The site on this Nitrobacteraceae toxin posed a problem of mixed chemistry. Its helices carried acidic side chains among aliphatic and aromatic ones, while its loops offered arginines, an asparagine and exposed backbone. An antibody Fv had to cover the nonpolar surface while finding partners for the polar groups it took away from water.

The target sequence: MQSSRLLRPQAREDALEIWQYIAADNETAASALLHRFDRAVQTLATNPFAGRERAELGPGIRSFPVGNYILFYVPAANAVEVVRILHAARDITTEDLG

The starting Fv: VH: QITLKESGPTLVKPTQTLTLTCTFSGFSLSSRYAILSWIRQPPGKALEWLASINGKDKKFYNPSLKSRLTVTKDTSKNQVVLTMTNMDPVDTATYYCARPGFGGYDYWGQGTLVTVSS VL: DIQMTQSPSSLSTSVGDRVTITCRASQDIFSSLAWYQQKPGKAPKLLIYDASSLESGVASRFSGSGSGTDFTFTISSLQPEDVATYFCQQNYESPWTFGQGTKLEIK

In silico complex, binder last:
Amino acid sequence: MQSSRLLRPQAREDALEIWQYIAADNETAASALLHRFDRAVQTLATNPFAGRERAELGPGIRSFPVGNYILFYVPAANAVEVVRILHAARDITTEDLG
Amino acid sequence: QITLKESGPTLVKPTQTLTLTCTFSGFSLSSRYAILSWIRQPPGKALEWLASINGKDKKFYNPSLKSRLTVTKDTSKNQVVLTMTNMDPVDTATYYCARPGFGGYDYWGQGTLVTVSS
Amino acid sequence: DIQMTQSPSSLSTSVGDRVTITCRASQDIFSSLAWYQQKPGKAPKLLIYDASSLESGVASRFSGSGSGTDFTFTISSLQPEDVATYFCQQNYESPWTFGQGTKLEIK
Repeated sequence: MQSSRLLRPQAREDALEIWQYIAADNETAASALLHRFDRAVQTLATNPFAGRERAELGPGIRSFPVGNYILFYVPAANAVEVVRILHAARDITTEDLG
Repeated sequence: QITLKESGPTLVKPTQTLTLTCTFSGFSLSSRYAILSWIRQPPGKALEWLASINGKDKKFYNPSLKSRLTVTKDTSKNQVVLTMTNMDPVDTATYYCARPGFGGYDYWGQGTLVTVSS
Repeated sequence: DIQMTQSPSSLSTSVGDRVTITCRASQDIFSSLAWYQQKPGKAPKLLIYDASSLESGVASRFSGSGSGTDFTFTISSLQPEDVATYFCQQNYESPWTFGQGTKLEIK
């Protein structure tokens, strides 16, 4: 995946779980969602501070919505590092990002 | 093909407890990313989100109604159940079961009208 | 809670006219906004998600734009079957909230 170096292992597992859930009955929709995640990560790489600051979840943590999902990330020197991809249900604690 | 269908009483009296069941098919409610929600619409008024449950049994409630709501699931029957206590005439509404897709709720049941009157 | 304010509350216009409906969020929701069509006695139908993305199977005369707090829904040429109530919904932050709707009628 072209943006794979921008995802921490847990975020990569999140993306896989989301893909598996959707692809069970609609592989086209699952691939479209991954393409949207990848586009969002590329957009954040060019504007790393575009997301909402989430200091209560940890130092440097920011959030950026994509559809019903939220990318949690930290700005990096020449990229962004995605920590988690979670549903927008707002049940997120420091343990979820851990 | 994903389907959702609400069932339960259409008439309840004030102070009674409402129990509604959503029977679903075409997907598995087993992932943290699989979510079913209850949303209601009073006649002529805006939709109001009530509660959601995911495949890992995480439950989310509208804070304004949280003390009255319980959502549970029975994955062996493909059912999600909403319980709402102390019903009042202002709770008269069409109650929907819905599943979020990419960006909004793209799968809805037909809804069931629940009337609360003495 | 994020409040969604729609304008106008009702609209009466002619077949073939361009229809514009606006939705304002009480805080920045980026592009986390959906538009629905609801006909009497029916469940809502999702038309647009992420502010501007057309749901599969939805006619191309429907479109959306905007980001941040101000959003616009457009029907480029009104058809008789478009008589319905239209409303927005933010899916950025729980509790998910809906606009109160715009009732669209044909003169």

Residues were numbered sequentially along each chain, not by an antibody numbering scheme. Every structure and every effect on binding described here was computed, and none was measured.

The first candidate carried heavy-chain F102→V, in CDR-H3. The phenylalanine had rested against target A29 and L33, with a main-chain hydrogen bond to the backbone of target N68. The predicted effect was strongly positive, and this became the working design. Valine kept the hydrogen bond and the L33 contact but traded A29 for target I22, while light-chain W96 gained contacts with target N68 and H87. The smaller side chain probably fitted this nonpolar patch better, letting neighbouring loops settle against the target.

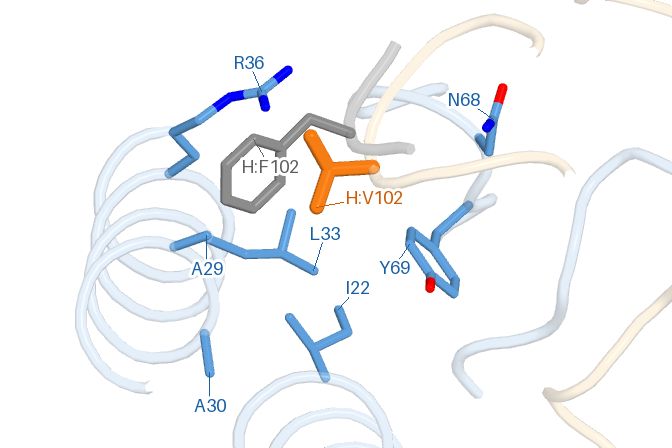
Heavy-chain F102→V, with the old side chain in gray, the new one in orange and target residues, including I22, A29, L33 and N68, in blue. Only one of the repeated predictions is pictured each time, with dashes for its possible hydrogen bonds; some don't hold up in repeat predictions, and the text doesn't count them.

Heavy-chain P100→Q replaced a CDR-H3 proline that lay against target H87. This edit was expected to hurt considerably and was dropped. Glutamine hydrogen-bonded to H87 and, through its backbone, to target Y21, but heavy-chain G104 and light-chain N91 lost their hydrogen bonds to target N68 and G67, respectively. Proline's rigid ring may have held the loop in a shape worth more than the new bonds.

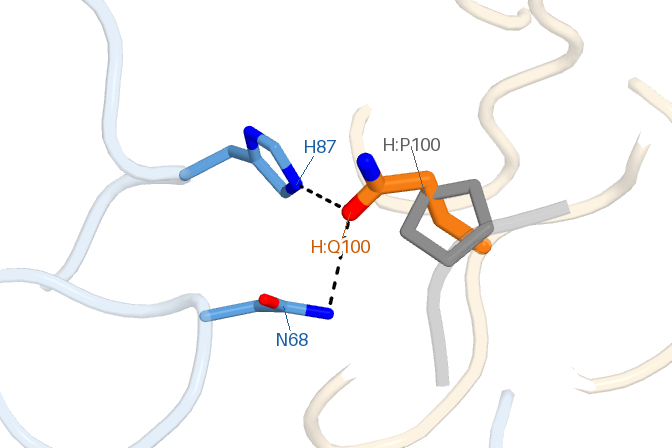
Heavy-chain P100→Q beside target N68 and H87.

In CDR-H1, heavy-chain R32→W removed an arginine that formed a salt bridge with target E17 but also sat near the like charge of target R84. The predicted effect was strongly negative, so the working design stood. Tryptophan lay against target D96 instead, heavy-chain S31 lost its hydrogen bond to E17, and heavy-chain R99 lost a salt bridge to target D25. The bulky ring apparently removed the repulsion at the price of the polar contacts to E17.

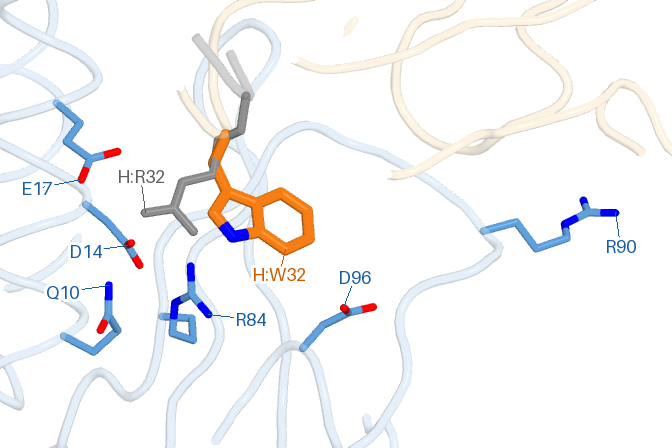
Heavy-chain R32→W, with target residues including E17, R84 and D96.

Heavy-chain G101→E put an acidic side chain on a CDR-H3 glycine whose backbone hydrogen-bonded to target N68. It was expected to hurt badly and was not kept. The complex could not be modelled with confidence, so no new contacts could be assigned. The loop may have lacked room for a side chain here, or needed backbone angles that glycine adopts most easily.

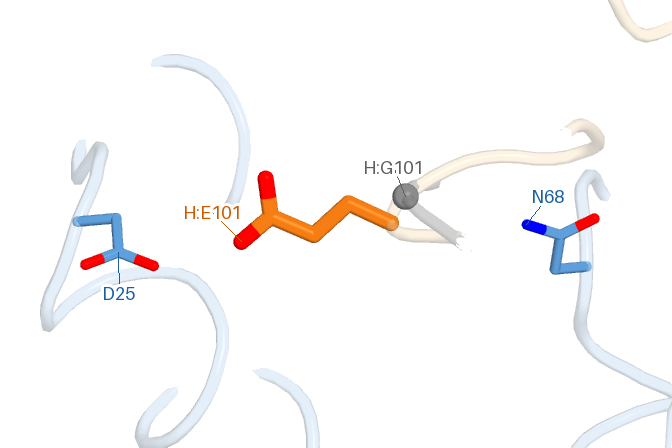
Heavy-chain G101→E laid onto the working design's pose, near target D25 and N68.

The next candidate, heavy-chain F27→K, changed a CDR-H1 residue that only grazed target Y21. Its predicted effect was large and negative, and phenylalanine stayed. No reliable placement on the target emerged, and so slight a contact did not explain the loss. An aromatic residue here often supports the fold of CDR-H1, a job that a charged lysine would probably do poorly.

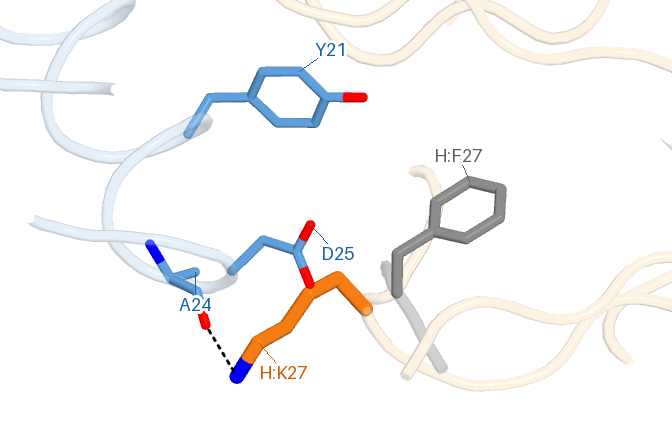
Heavy-chain F27→K with target Y21, A24 and D25.

Light-chain D50→Y, in CDR-L2, replaced an aspartate that made a salt bridge with target R36 and a hydrogen bond to the backbone of target G67. The edit was expected to hurt severely and was set aside. The binding geometry became uncertain. Tyrosine could not supply a countercharge for R36, and its ring may also have been too large for the space.

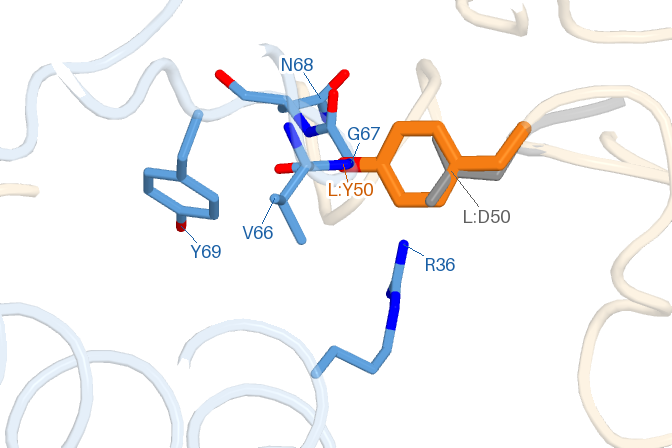
Light-chain D50→Y superimposed on the working design's pose, with target residues including R36, G67 and N68.

One candidate combined heavy-chain G104→E in CDR-H3 with light-chain S32→V in CDR-L1. The glycine's backbone had hydrogen-bonded to target N68, while the serine had just brushed target P65. Together they had a strongly negative predicted effect, and neither was carried forward. There was no trustworthy model of the interface. Crowding around the target's N68 loop was plausible, but the loss could not be assigned to either edit.

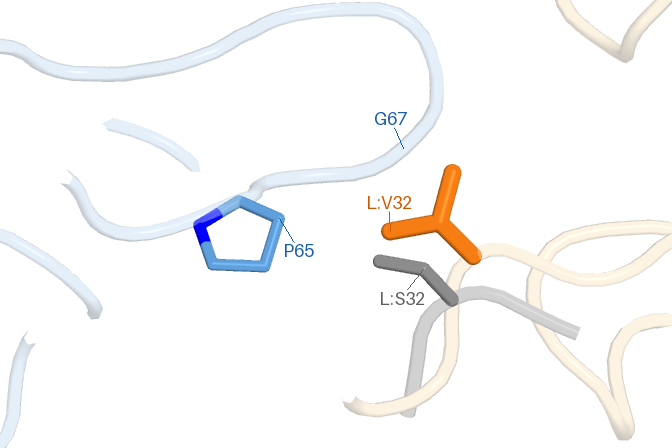
Light-chain S32→V, one of the paired edits, near target P65 and G67.

Heavy-chain R32→S put a small, neutral residue in place of the arginine that paired with target E17 and lay near target R84. The predicted effect was positive, and the edit joined the working design. Serine hydrogen-bonded to E17 through both its hydroxyl and its backbone, and heavy-chain F60 gained a contact with target D91. Unlike tryptophan, serine seemed able to remove the repulsion from R84 while still satisfying the E17 carboxylate.

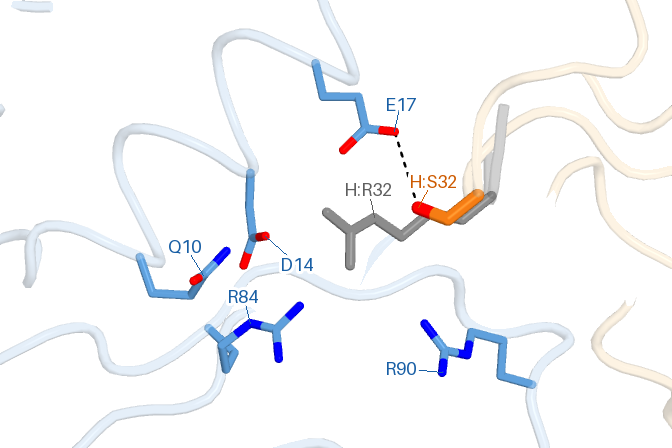
Heavy-chain R32→S, with target residues including D14, E17 and R84.

Heavy-chain G101→M placed a flexible, nonpolar side chain on the glycine whose main chain bonded to target N68. This was expected to hurt greatly, and glycine was retained. As with glutamate, the Fv could not be placed reliably. Similar results from a charged and an uncharged residue suggested a problem of space or backbone shape more than charge.

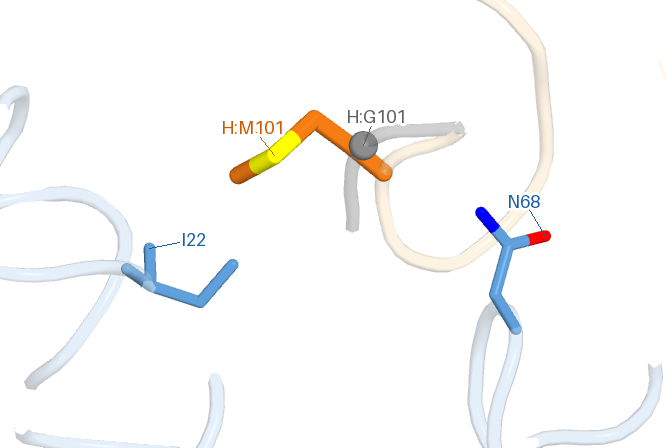
Heavy-chain G101→M overlaid on the working design's pose, with target I22 and N68.

In CDR-L3, light-chain Y92→W enlarged an aromatic residue that rested on target R52 and P65. A strongly negative predicted effect left the working design unchanged. The model was too uncertain to show what tryptophan touched. Its fused rings may have been too broad for a surface that accommodated tyrosine.

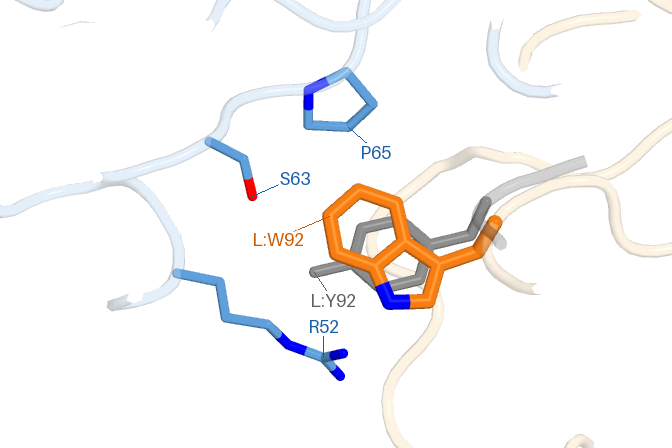
Light-chain Y92→W with target R52, S63 and P65.

Another candidate paired heavy-chain S32→P with light-chain S32→A. The heavy-chain serine had held target E17 through side chain and backbone, whereas the light-chain serine had made only glancing contact with target P65. The pair was expected to hurt substantially and was discarded. Alanine packed against P65, but proline scarcely reached E17, and heavy-chain S31 also lost its bond to that residue. Proline has neither a hydroxyl nor a backbone NH to donate, which made it the likelier cause, although the edits were not tested separately.

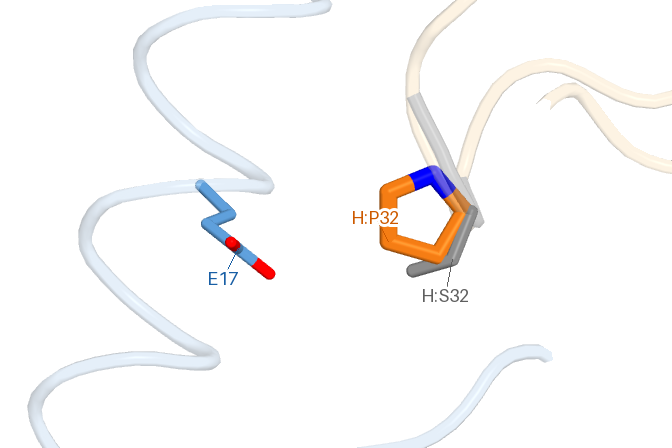
Heavy-chain S32→P, one of the paired edits, beside target E17.

Heavy-chain F60→Y added a hydroxyl to a CDR-H2 ring that lay against target R90 and D91. The predicted effect was negative, so phenylalanine remained. Tyrosine kept only the R90 contact, while light-chain F30 lost contact with target G51 and R52, and light-chain W96 with target N68. Accommodating the hydroxyl may have shifted the Fv enough to loosen the light chain's packing.

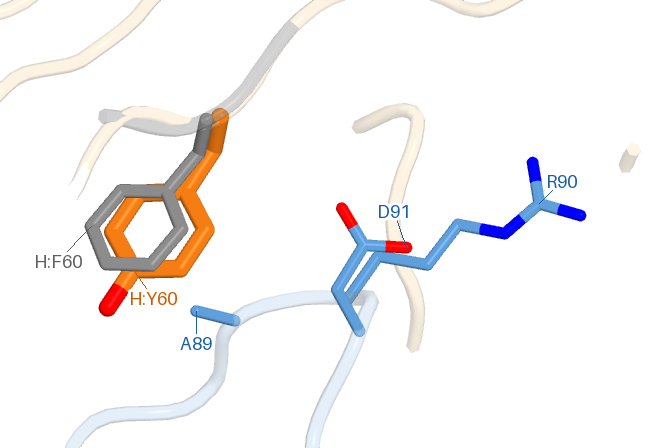
Heavy-chain F60→Y near target A89, R90 and D91.

Heavy-chain V102→I added one carbon to the valine, which at this stage touched target I22 and shared a backbone hydrogen bond with target N68. The edit was expected to hurt a great deal, and valine stayed. Isoleucine made the same contacts, so these did not explain the result. Taken with the earlier phenylalanine, it hinted at a tight limit on size.

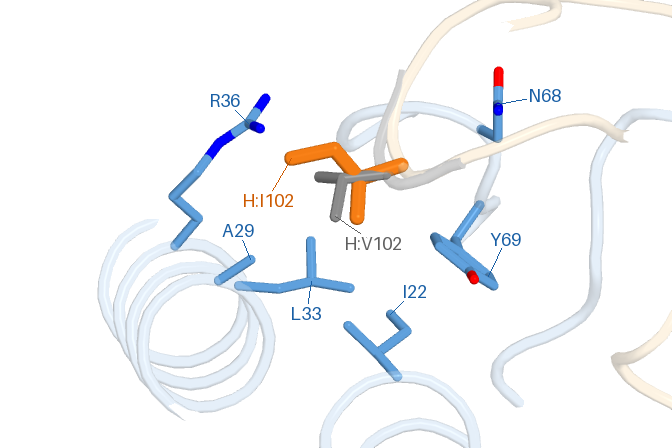
Heavy-chain V102→I, with target residues including I22, L33 and N68.

Heavy-chain Y33→F and heavy-chain G103→D came in one candidate. The CDR-H1 tyrosine had packed among target D14, E17, I18, Y69 and L86, hydrogen-bonding to D14 and the backbone of target I85. The CDR-H3 glycine had only skimmed target G67 and N68. The combination was expected to help, and both edits entered the working design. Phenylalanine kept the packing without the hydrogen bonds, and aspartate formed a salt bridge with target R36, which light-chain D50 gave up. Heavy-chain V102 also regained contact with target L33, and light-chain S94 gained a backbone hydrogen bond with target A88. The new charge pair may have been better placed, and the hydroxyl dispensable, but neither edit could be credited alone.

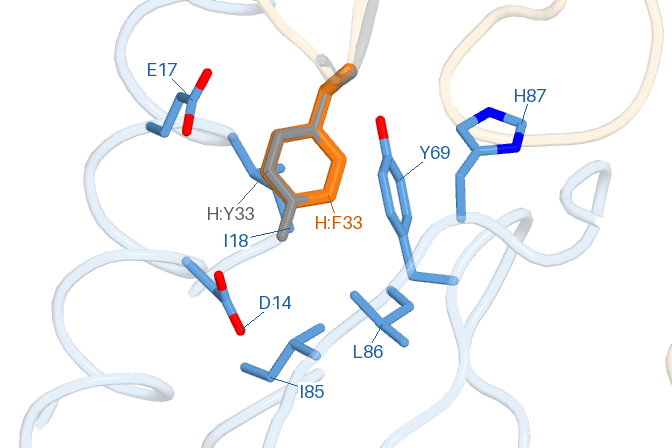
Heavy-chain Y33→F, one of the paired edits, among target residues including D14, I18, Y69, I85 and L86.

Heavy-chain S31→T added a methyl group to a CDR-H1 serine that hydrogen-bonded to target E17 and touched target Y21. The predicted effect was strongly negative, and the edit was not adopted. Threonine lost the E17 bond and hardly met Y21, and neighbouring heavy-chain S32 lost its backbone bond to E17. The branched side chain probably disturbed the close arrangement of donors around the carboxylate.

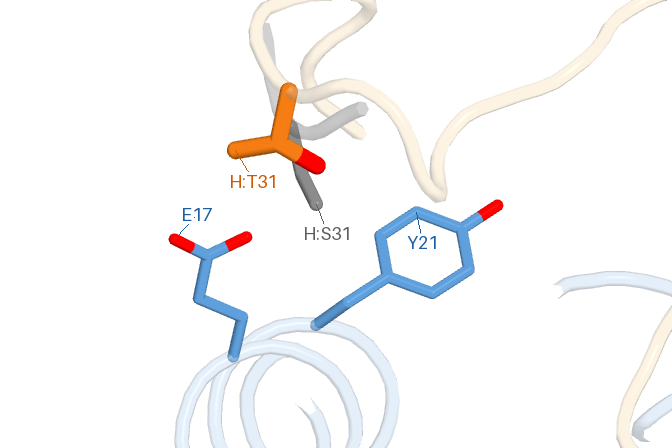
Heavy-chain S31→T with target E17 and Y21.

Heavy-chain F33→Y was combined with heavy-chain A34→F, both in CDR-H1. The phenylalanine had sat among target D14, E17, I18, Y69 and L86, and the alanine against target Y21. This candidate was expected to hurt sharply, leaving the working design as it was. Tyrosine restored the hydrogen bonds to target D14 and I85, and both new rings contacted Y21, which heavy-chain S31 no longer did. Crowding around Y21 was a possible cause, though the two edits' contributions could not be separated.

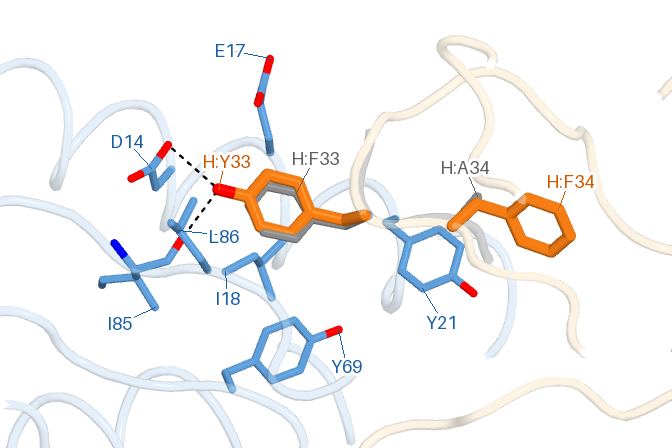
Heavy-chain F33→Y and A34→F, with target residues including D14, E17, Y21 and I85.

The best design overall carried heavy-chain R32→S, Y33→F, F102→V and G103→D, with the light chain unchanged. Relative to the start, the predicted effect was strongly positive, and the interface was modelled with confidence.

Its sequence: VH: QITLKESGPTLVKPTQTLTLTCTFSGFSLSSSFAILSWIRQPPGKALEWLASINGKDKKFYNPSLKSRLTVTKDTSKNQVVLTMTNMDPVDTATYYCARPGVDGYDYWGQGTLVTVSS VL: DIQMTQSPSSLSTSVGDRVTITCRASQDIFSSLAWYQQKPGKAPKLLIYDASSLESGVASRFSGSGSGTDFTFTISSLQPEDVATYFCQQNYESPWTFGQGTKLEIK

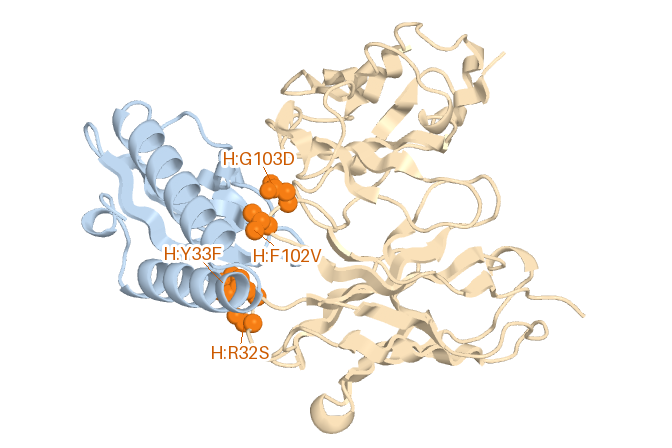
The whole final complex, with the target in pale blue, the binder in pale orange and the side chains that differ from the start as orange spheres.

Along the target's helices, the predictions favored small hydrogen-bond donors at heavy-chain 31 and 32, where two serines held target E17. Beside them, the best design had an aromatic ring at heavy-chain 33 against target I18, Y69 and L86, and alanine at heavy-chain 34 against target Y21. In CDR-H3, the preference was for heavy-chain P100 against target H87 and a compact V102 against target I22 and L33, with the backbones of heavy-chain G101, V102 and G104 bonding to target N68. Complementary charges flanked this core: heavy-chain R99 met target D25, and heavy-chain D103, favored together with heavy-chain F33, met target R36.

On the light chain, the predictions favored keeping D50 and Y92. Light-chain F30 and Y92 covered target R52 and P65, light-chain E93 paired with R52, and light-chain N91 and W96 engaged target N68, although F30, N91, E93 and W96 were never varied. The predictions argued against adding side chains at heavy-chain 101, removing the donors to target E17, or replacing likely loop supports such as heavy-chain F27 and P100. They also disfavored added bulk, even a single carbon at heavy-chain 31 or 102 or a hydroxyl at heavy-chain 60.